# A minibinder for FliW, one mutation at a time

Our target was the flagellar assembly factor FliW from Desulfobotulus.

Target sequence: MQIETAKFGVIEVEEDKILHLPYGLAGFPGEERFVILDKEDTRPFCWLQCVDVPAIALMLMDPCLFKPDYSVDLAPVREEMGWTEEPEDDLLLYVVVRMYSEEGDNPEKEAALRLVANLVSPLLVNAEKRQAVQIVMYDTHYSYEHPVV

Starting binder sequence: GVDDFLKLNIDDPKVRIETYTLVAIVKLFFLLFIDPDDIDGPESQRKIKMFDKVMKKKFRKLRDKYGKEYPELKKAVEEYVAQ

Modelled complex:
């Protein structure tokens, strides 16, 4: 099927690649249909593209690439979602990353460009069931703005 | 250019990922921050100059961190920064 995207124009997406997020994403209530776009020229990043809203696309990264000790207890979410038949190794874990400029405290300094990851609310993907869920770790020492580089 | 970093033989996965992440940021910059219909405009050119300065700083830090162990990475950084 064809979908519209603000960043990539009209693209072809196989229907079996569409993920259902029954609980949506924080900040985008009511949007439950997404696809992960893996563009070779933007690796190691990929994109969580909303199927129904062209302007909604979040940049994703495997957190183990920059924080190999990142750890999430998957057992509760696997039980809630009914994902107990899949081995944990078959589930994919991503974090949302974003780039922004930050003004320095020194008025003589230019704004710094930062690339940060939300380690508090990772995305867990079950490709076999074509489902994903955003896990929210309410009692965690992890940061919403962990530096990627 | 920046694709030269992808040709390096980097055996440590941490060094390789840090390197490739910076390369990907360079490739993504125009997609994320530049209006393609106004690339020559003054706001776009200001962003490009800021981005260039920021990325050269990040590649110098990569060189300082790993350049003794990876001389070809150090060389590639020095060539990138000199542009």
């Amino acid at each position: 099927m064809q979908i519209e995207t603000a960043k990539f124009g009209v693209i072809e997406v196989e229907e079996d690649k569409i993920l259902h997020l029954p609980y949506g994403l924080a900040g985008f209530p009511g949007e439950e249909r997404f696809v992960i776009l893996d563009k070779e020229d933007t690796r190691p990043f990929c994109w969580l593209q909303c199927v129904d809203v062209p302007a909604i696309a979040l940049m994703l990264m495997d957190p183990c690439l920059f924080k190999p000790d990142y750890s999430v207890d998957l057992a509760p979410v696997r039980e809630e979602m009914g994902w107990t038949e899949e081995p944990e190794d078959d589930l994919l874990l991503y974090v949302v990353v974003r780039m922004y400029s930050e003004e320095g405290d020194n008025p003589e300094k230019e704004a710094a460009l930062r690339l940060v990851a939300n380690l508090v609310s990772p995305l867990l993907v079950n490709a076999e069931k074509r489902q994903a869920v955003q896990i929210v770790m309410y009692d965690t020492h992890y940061s919403y703005e962990h530096p990627v580089v | 250019g920046v694709d030269d970093f992808l040709k390096l033989n980097i055996d440590d996965p941490k060094v390789r990922i840090e390197t490739y992440t910076l390369v990907a940021i360079v490739k993504l910059f125009f997609l994320l921050f530049i209006d393609p219909d106004d690339i020559d405009g003054p706001e776009s050119q200001r962003k490009i100059k800021m981005f260039d300065k920021v990325m050269k700083k990040k590649f110098r830090k990569l060189r300082d961190k790993y350049g003794k162990e990876y001389p070809e990475l150090k060389k590639a950084v020095e060539e990138y920064v000199a542009q």

All the structures and effects that follow came from computation, and none from experiment.

## 1. M50K

Computationally, the binder carrying M50K bound comparably to the starting design, our first baseline. On the binder's third helix, methionine had only grazed the target's A111 and L113. Lysine leaned on A111 and formed a salt bridge with the target's E103, while packing elsewhere saw both gains and losses. With no net benefit, the baseline stood.

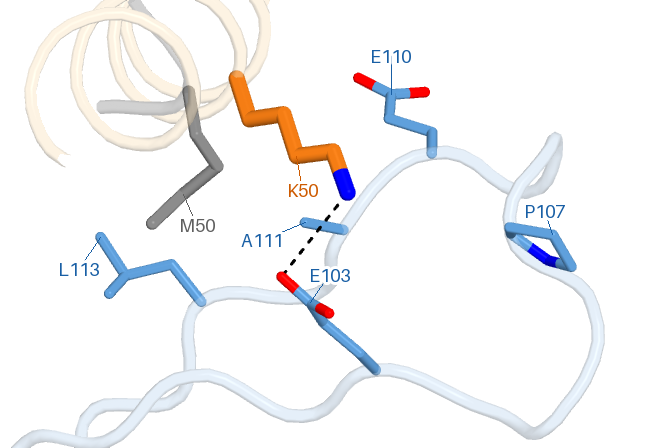
M50K, with the old side chain in gray, the new one in orange, and target residues including E103, A111 and L113 in blue. Dashes in these pictures mark polar contacts in a single prediction; the text goes by what most predictions agree on, which may be fewer bonds.

## 2. I25L

Once I25L was introduced, predicted binding was neither tighter nor weaker. Here we were on the binder's second helix, where isoleucine sat against the target's F45, M99 and L115. Leucine retained only M99, but perhaps an equally large, equally greasy side chain was an adequate substitute. We stayed with isoleucine.

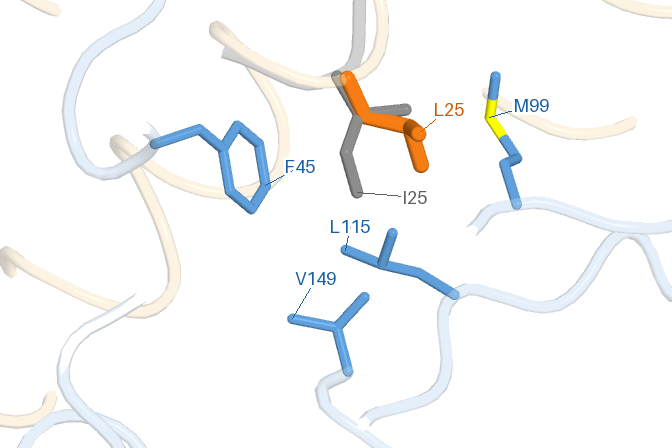
I25L beside target residues F45, M99, L115 and V149.

## 3. Y20F

Introducing Y20F was predicted to leave binding intact. Either ring, on the second helix, merely brushed the target's R43 and P44, so the tyrosine hydroxyl seemed to contribute little. The binder's L31 slipped off the target's F8 at no evident cost, and the baseline was unchanged.

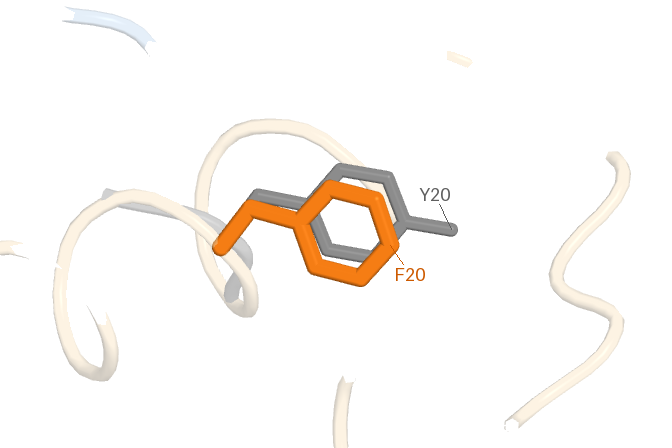
Y20F, with no target residue near enough to be drawn.

## 4. K53E

Next we tried K53E, and binding held steady in the model. This third-helix lysine had hardly reached the target's E110, and glutamate made no lasting contact. The position was probably too peripheral for a charge reversal to matter, and lysine remained.

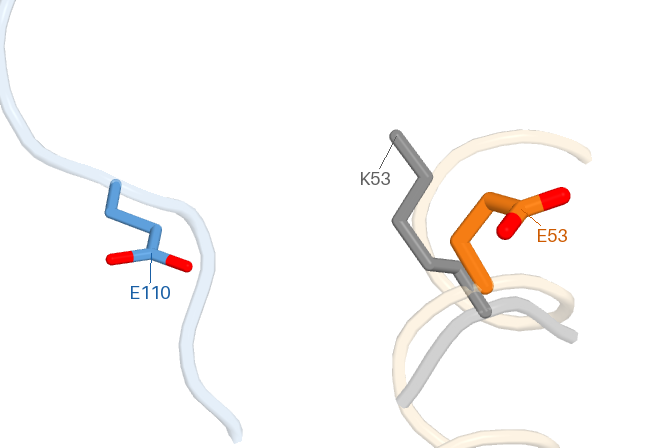
K53E shown with the target's E110.

## 5. I25M

In the calculations, the binder carrying I25M bound more favorably than the baseline. Methionine kept the target's M99 and L115 as partners and exchanged F45 for L113. Think about its shape: it is hydrophobic like isoleucine and leucine, but longer and unbranched, which may have let it settle better into this patch. I25M entered the baseline.

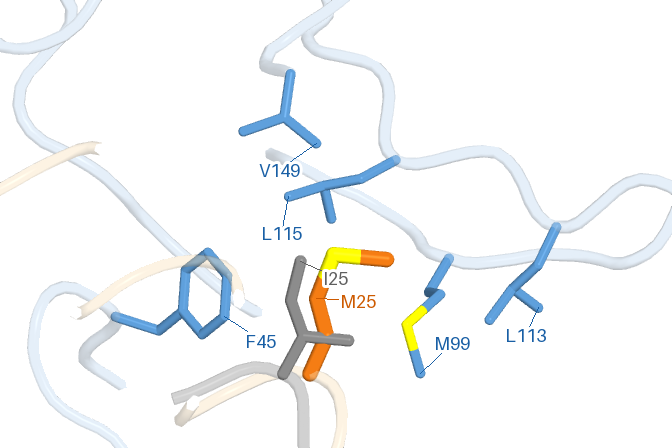
I25M among target residues F45, M99, L113, L115 and V149.

## 6. A24S

With A24S in place, the binder was expected to hold on about as tightly as before. Like alanine, serine on the second helix rested against the target's T42 and F45, and it added hydrogen bonds to the backbone of T42 and R43. However, the binder's K27 stopped packing against the target's D41. That loss, or the cost of taking a hydroxyl out of water, may have cancelled the gain. Alanine stayed.

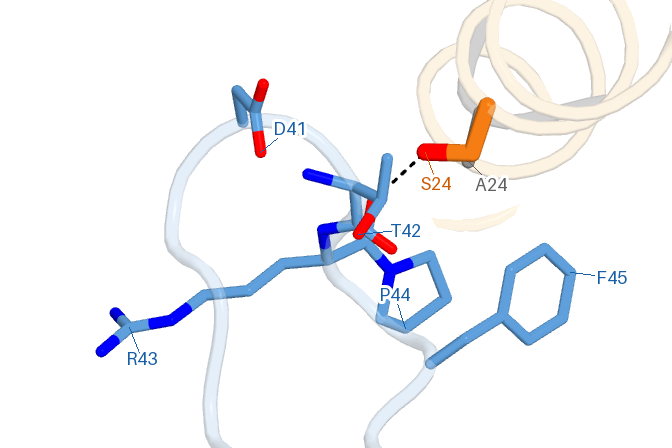
A24S next to the target's stretch from D41 to F45.

## 7. L22T

Introducing L22T left computed binding essentially where it was. The second-helix leucine had lain against the target's V149, whereas the shorter threonine found no stable partner. Meanwhile, the binder's L28 picked up the target's M99. The lost contact appeared dispensable or compensated, and we kept the baseline.

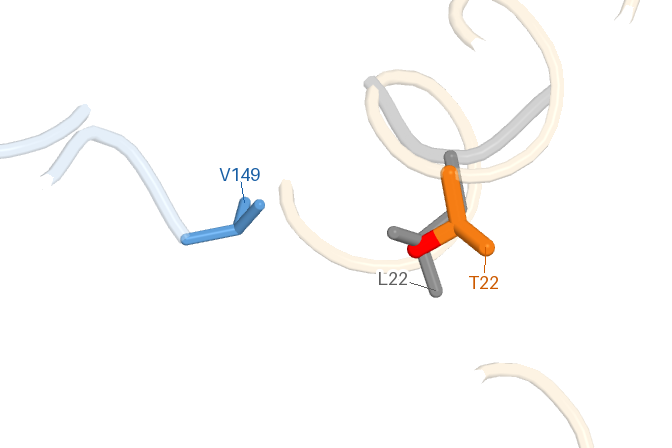
L22T shown with the target's V149.

## 8. M25R

We tried M25R, and modelled binding dropped sharply. Methionine had nestled among the target's M99, L113 and L115. With arginine, the binder could not be placed reliably, so we had no new contacts to interpret. A bulky, charged group probably suited that nonpolar patch poorly. Methionine was retained.

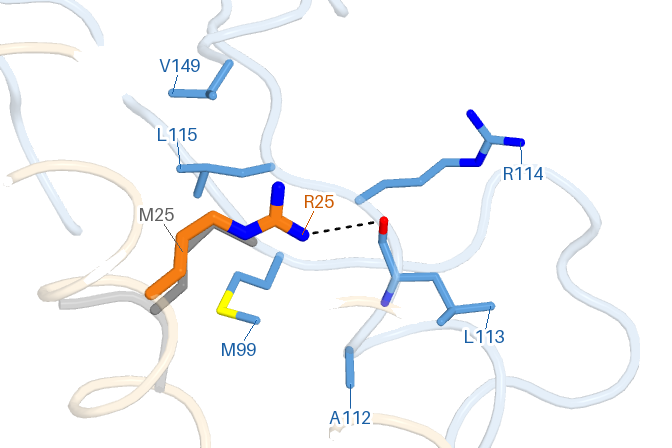
M25R with target residues including M99, L113, R114 and L115.

## 9. Y20R

By computation, the binder carrying Y20R bound better than the baseline. Yet arginine, like tyrosine, only skimmed the target's R43 and P44, so the contacts did not explain the improvement. Longer-range attraction to acidic target residues was one possibility, consistent with uncharged phenylalanine making no difference. Y20R was carried forward alongside I25M.

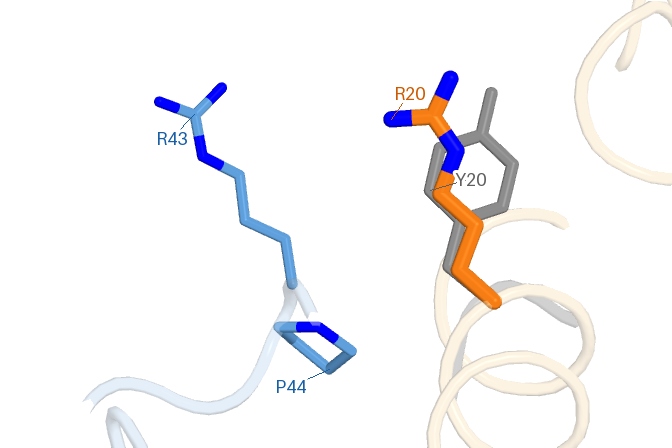
Y20R near target residues R43 and P44.

## 10. A24T

Once A24T was introduced, the design became a weaker binder in the prediction. Threonine preserved the packing against the target's T42 and F45 and hydrogen-bonded to the backbone of R43, while the binder's R20 gained a salt bridge to the target's E40. But look at what went: the binder's K27 lost its packing and backbone hydrogen bond with the target's D41, and its L31 left the target's F8. Since serine had been tolerated, threonine's extra methyl group may have crowded the site. We set it aside.

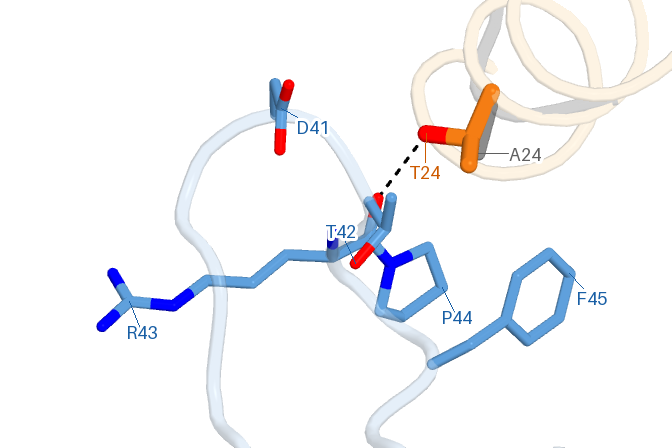
A24T alongside target residues D41, T42, R43, P44 and F45.

## 11. M55W

Introducing M55W made little difference to predicted binding. On the third helix, tryptophan turned a glancing contact with the target's L113 into real packing. The binder's F33 and F51 also reached the target's S101, with F51 meeting E103 too. However, the binder's M25 lost L113, and its L31 lost the target's K7. The large ring seemed mostly to redistribute contacts, and it was not adopted.

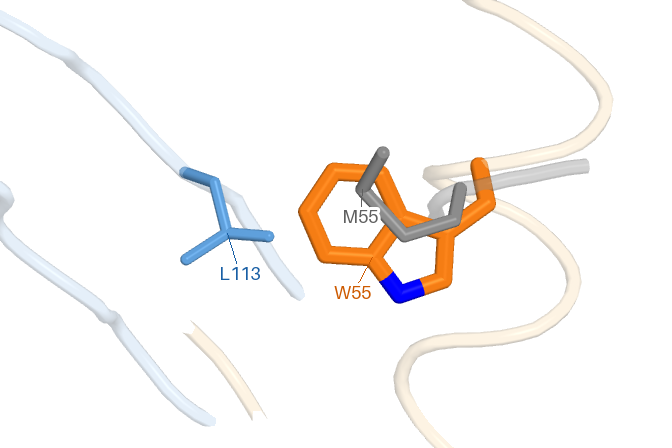
M55W beside the target's L113.

## 12. F29A

This step tried F29A, and binding rose, according to the model. Neither side chain at this second-helix position did more than graze the target. The changes lay elsewhere: the binder's F33 and M55 settled against the target's S101 and L113, respectively, although its L31 let go of the target's K7. Removing a bulky ring may have given the neighbors room. F29A joined the baseline.

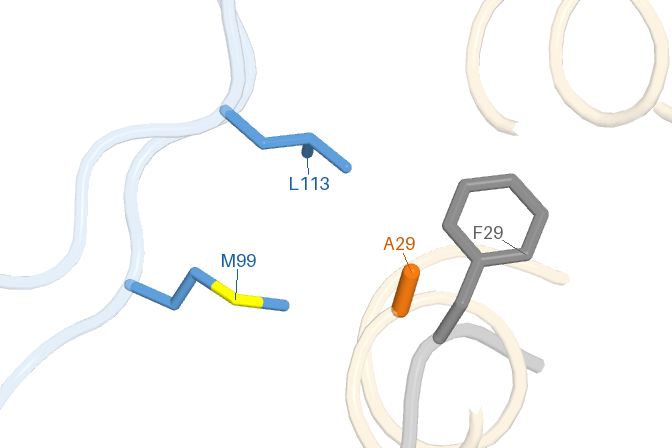
F29A with target residues M99 and L113.

## 13. L32N

Computationally, the binder carrying L32N bound less favorably than the baseline. Leucine, late in the second helix, had pressed against the target's M99. Asparagine instead hydrogen-bonded to the target's K7, which the binder's L31 also regained. A polar bond to a flexible lysine apparently could not replace a hydrophobic side chain here, so leucine stayed.

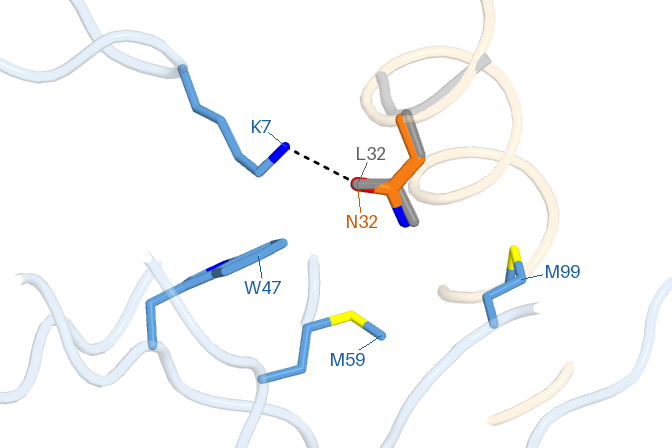
L32N among target residues K7, W47, M59 and M99.

## 14. M25K

With M25K introduced, predicted binding became weaker. Lysine still lay along the target's M99 and L113, and it hydrogen-bonded to the backbone of L113 and V149. But it gave up the target's L115, and the binder's K58 lost both its hydrogen bond and its packing with L113. Together with the larger setback from arginine, this suggested that positive charge was costly in this patch. The baseline kept methionine.

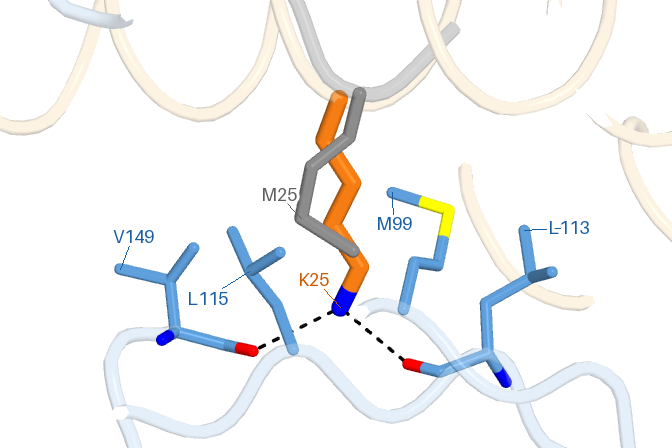
M25K with target residues M99, L113, L115 and V149.

## 15. R46K

Introducing R46K was expected to preserve binding. Arginine on the third helix had formed a salt bridge with the target's E103, which the shorter lysine scarcely reached. As in our first step, a salt bridge to this glutamate seemed to count for little. The baseline did not move.

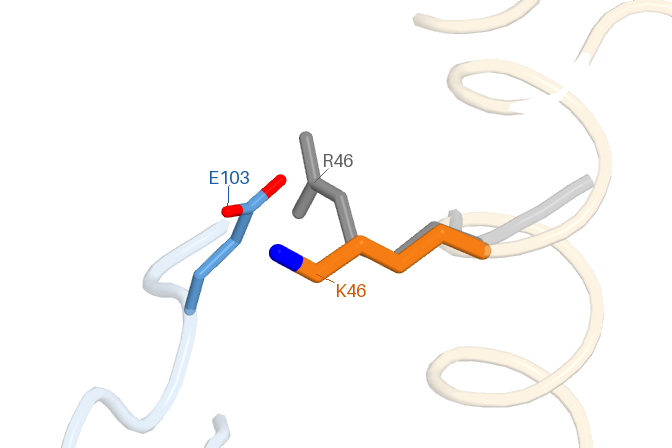
R46K shown with the target's E103.

## 16. F51S

When we tried F51S, binding fell steeply in the model. The third-helix phenylalanine had rested on the target's L113, and the serine variant gave no trustworthy bound arrangement. Losing that hydrophobic contact was a plausible cause, though the ring may also have supported the binder's own fold. We kept phenylalanine.

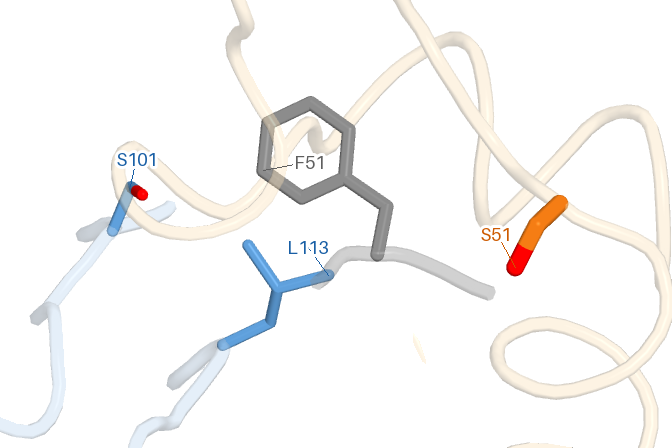
F51S laid onto the earlier design's pose, with target residues S101 and L113.

## 17. L28V

The binder carrying L28V was computed to bind more favorably than the baseline. From the second helix, valine maintained leucine's contacts with the target's T42, F45, W47 and M59 and added M99, which the binder's L32 relinquished. The more compact side chain may have fitted this largely hydrophobic surface more snugly. The mutation was kept.

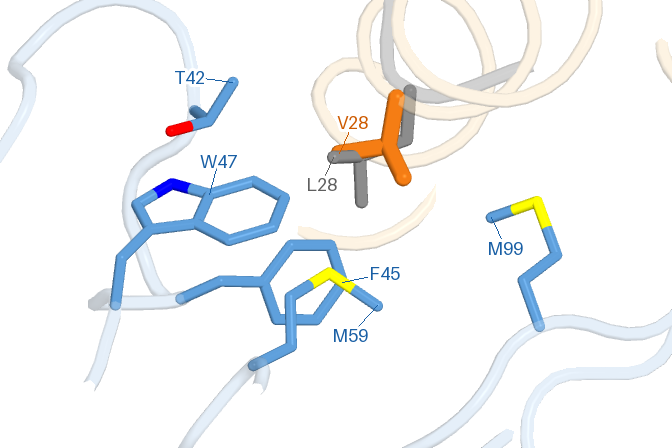
L28V among target residues T42, F45, W47, M59 and M99.

## What FliW wanted from a binder

That brought us to the best design of the series. It combined Y20R, I25M, L28V and F29A, and it was predicted to bind far better than the start, with a confidently modelled interface.

Final binder sequence: GVDDFLKLNIDDPKVRIETRTLVAMVKVAFLLFIDPDDIDGPESQRKIKMFDKVMKKKFRKLRDKYGKEYPELKKAVEEYVAQ

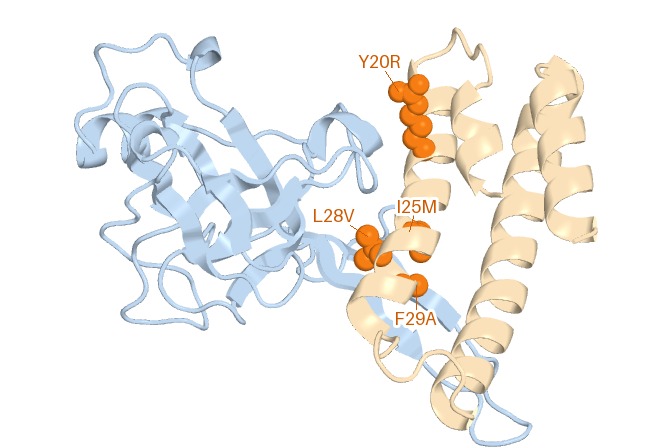
The final complex, with the target in pale blue, the binder in pale orange, and side chains that differ from the start as orange spheres.

So what did the predictions favor? Above all, they favored well-fitted hydrophobic side chains on the binder's second and third helices. That meant methionine at position 25 against the target's M99, L113, L115 and V149, and compact valine at 28 against its F45, W47, M59 and M99. It also meant keeping leucine at 32 and phenylalanine at 51. The binder's V54, M55 and K58 joined F51 around the target's L113, while its I17, T21, L31 and F33 extended the interface, though of these additional residues only M55 was varied.

Around that core, the predictions preferred small side chains on the binder: alanine or serine at 24, and alanine over phenylalanine at 29. Arginine did best at 20, for reasons the contacts left open, while positions 22, 46, 50, 53 and 55 each tolerated the one mutation tried.

The things to avoid, by these predictions, were positive charge at binder position 25, a branched threonine at 24, and small polar replacements at 32 and 51. New hydrogen bonds and salt bridges were no guarantee of tighter modelled binding, particularly when they came at the expense of existing packing or of the bonds from the binder's K27 and K58 to the target's backbone.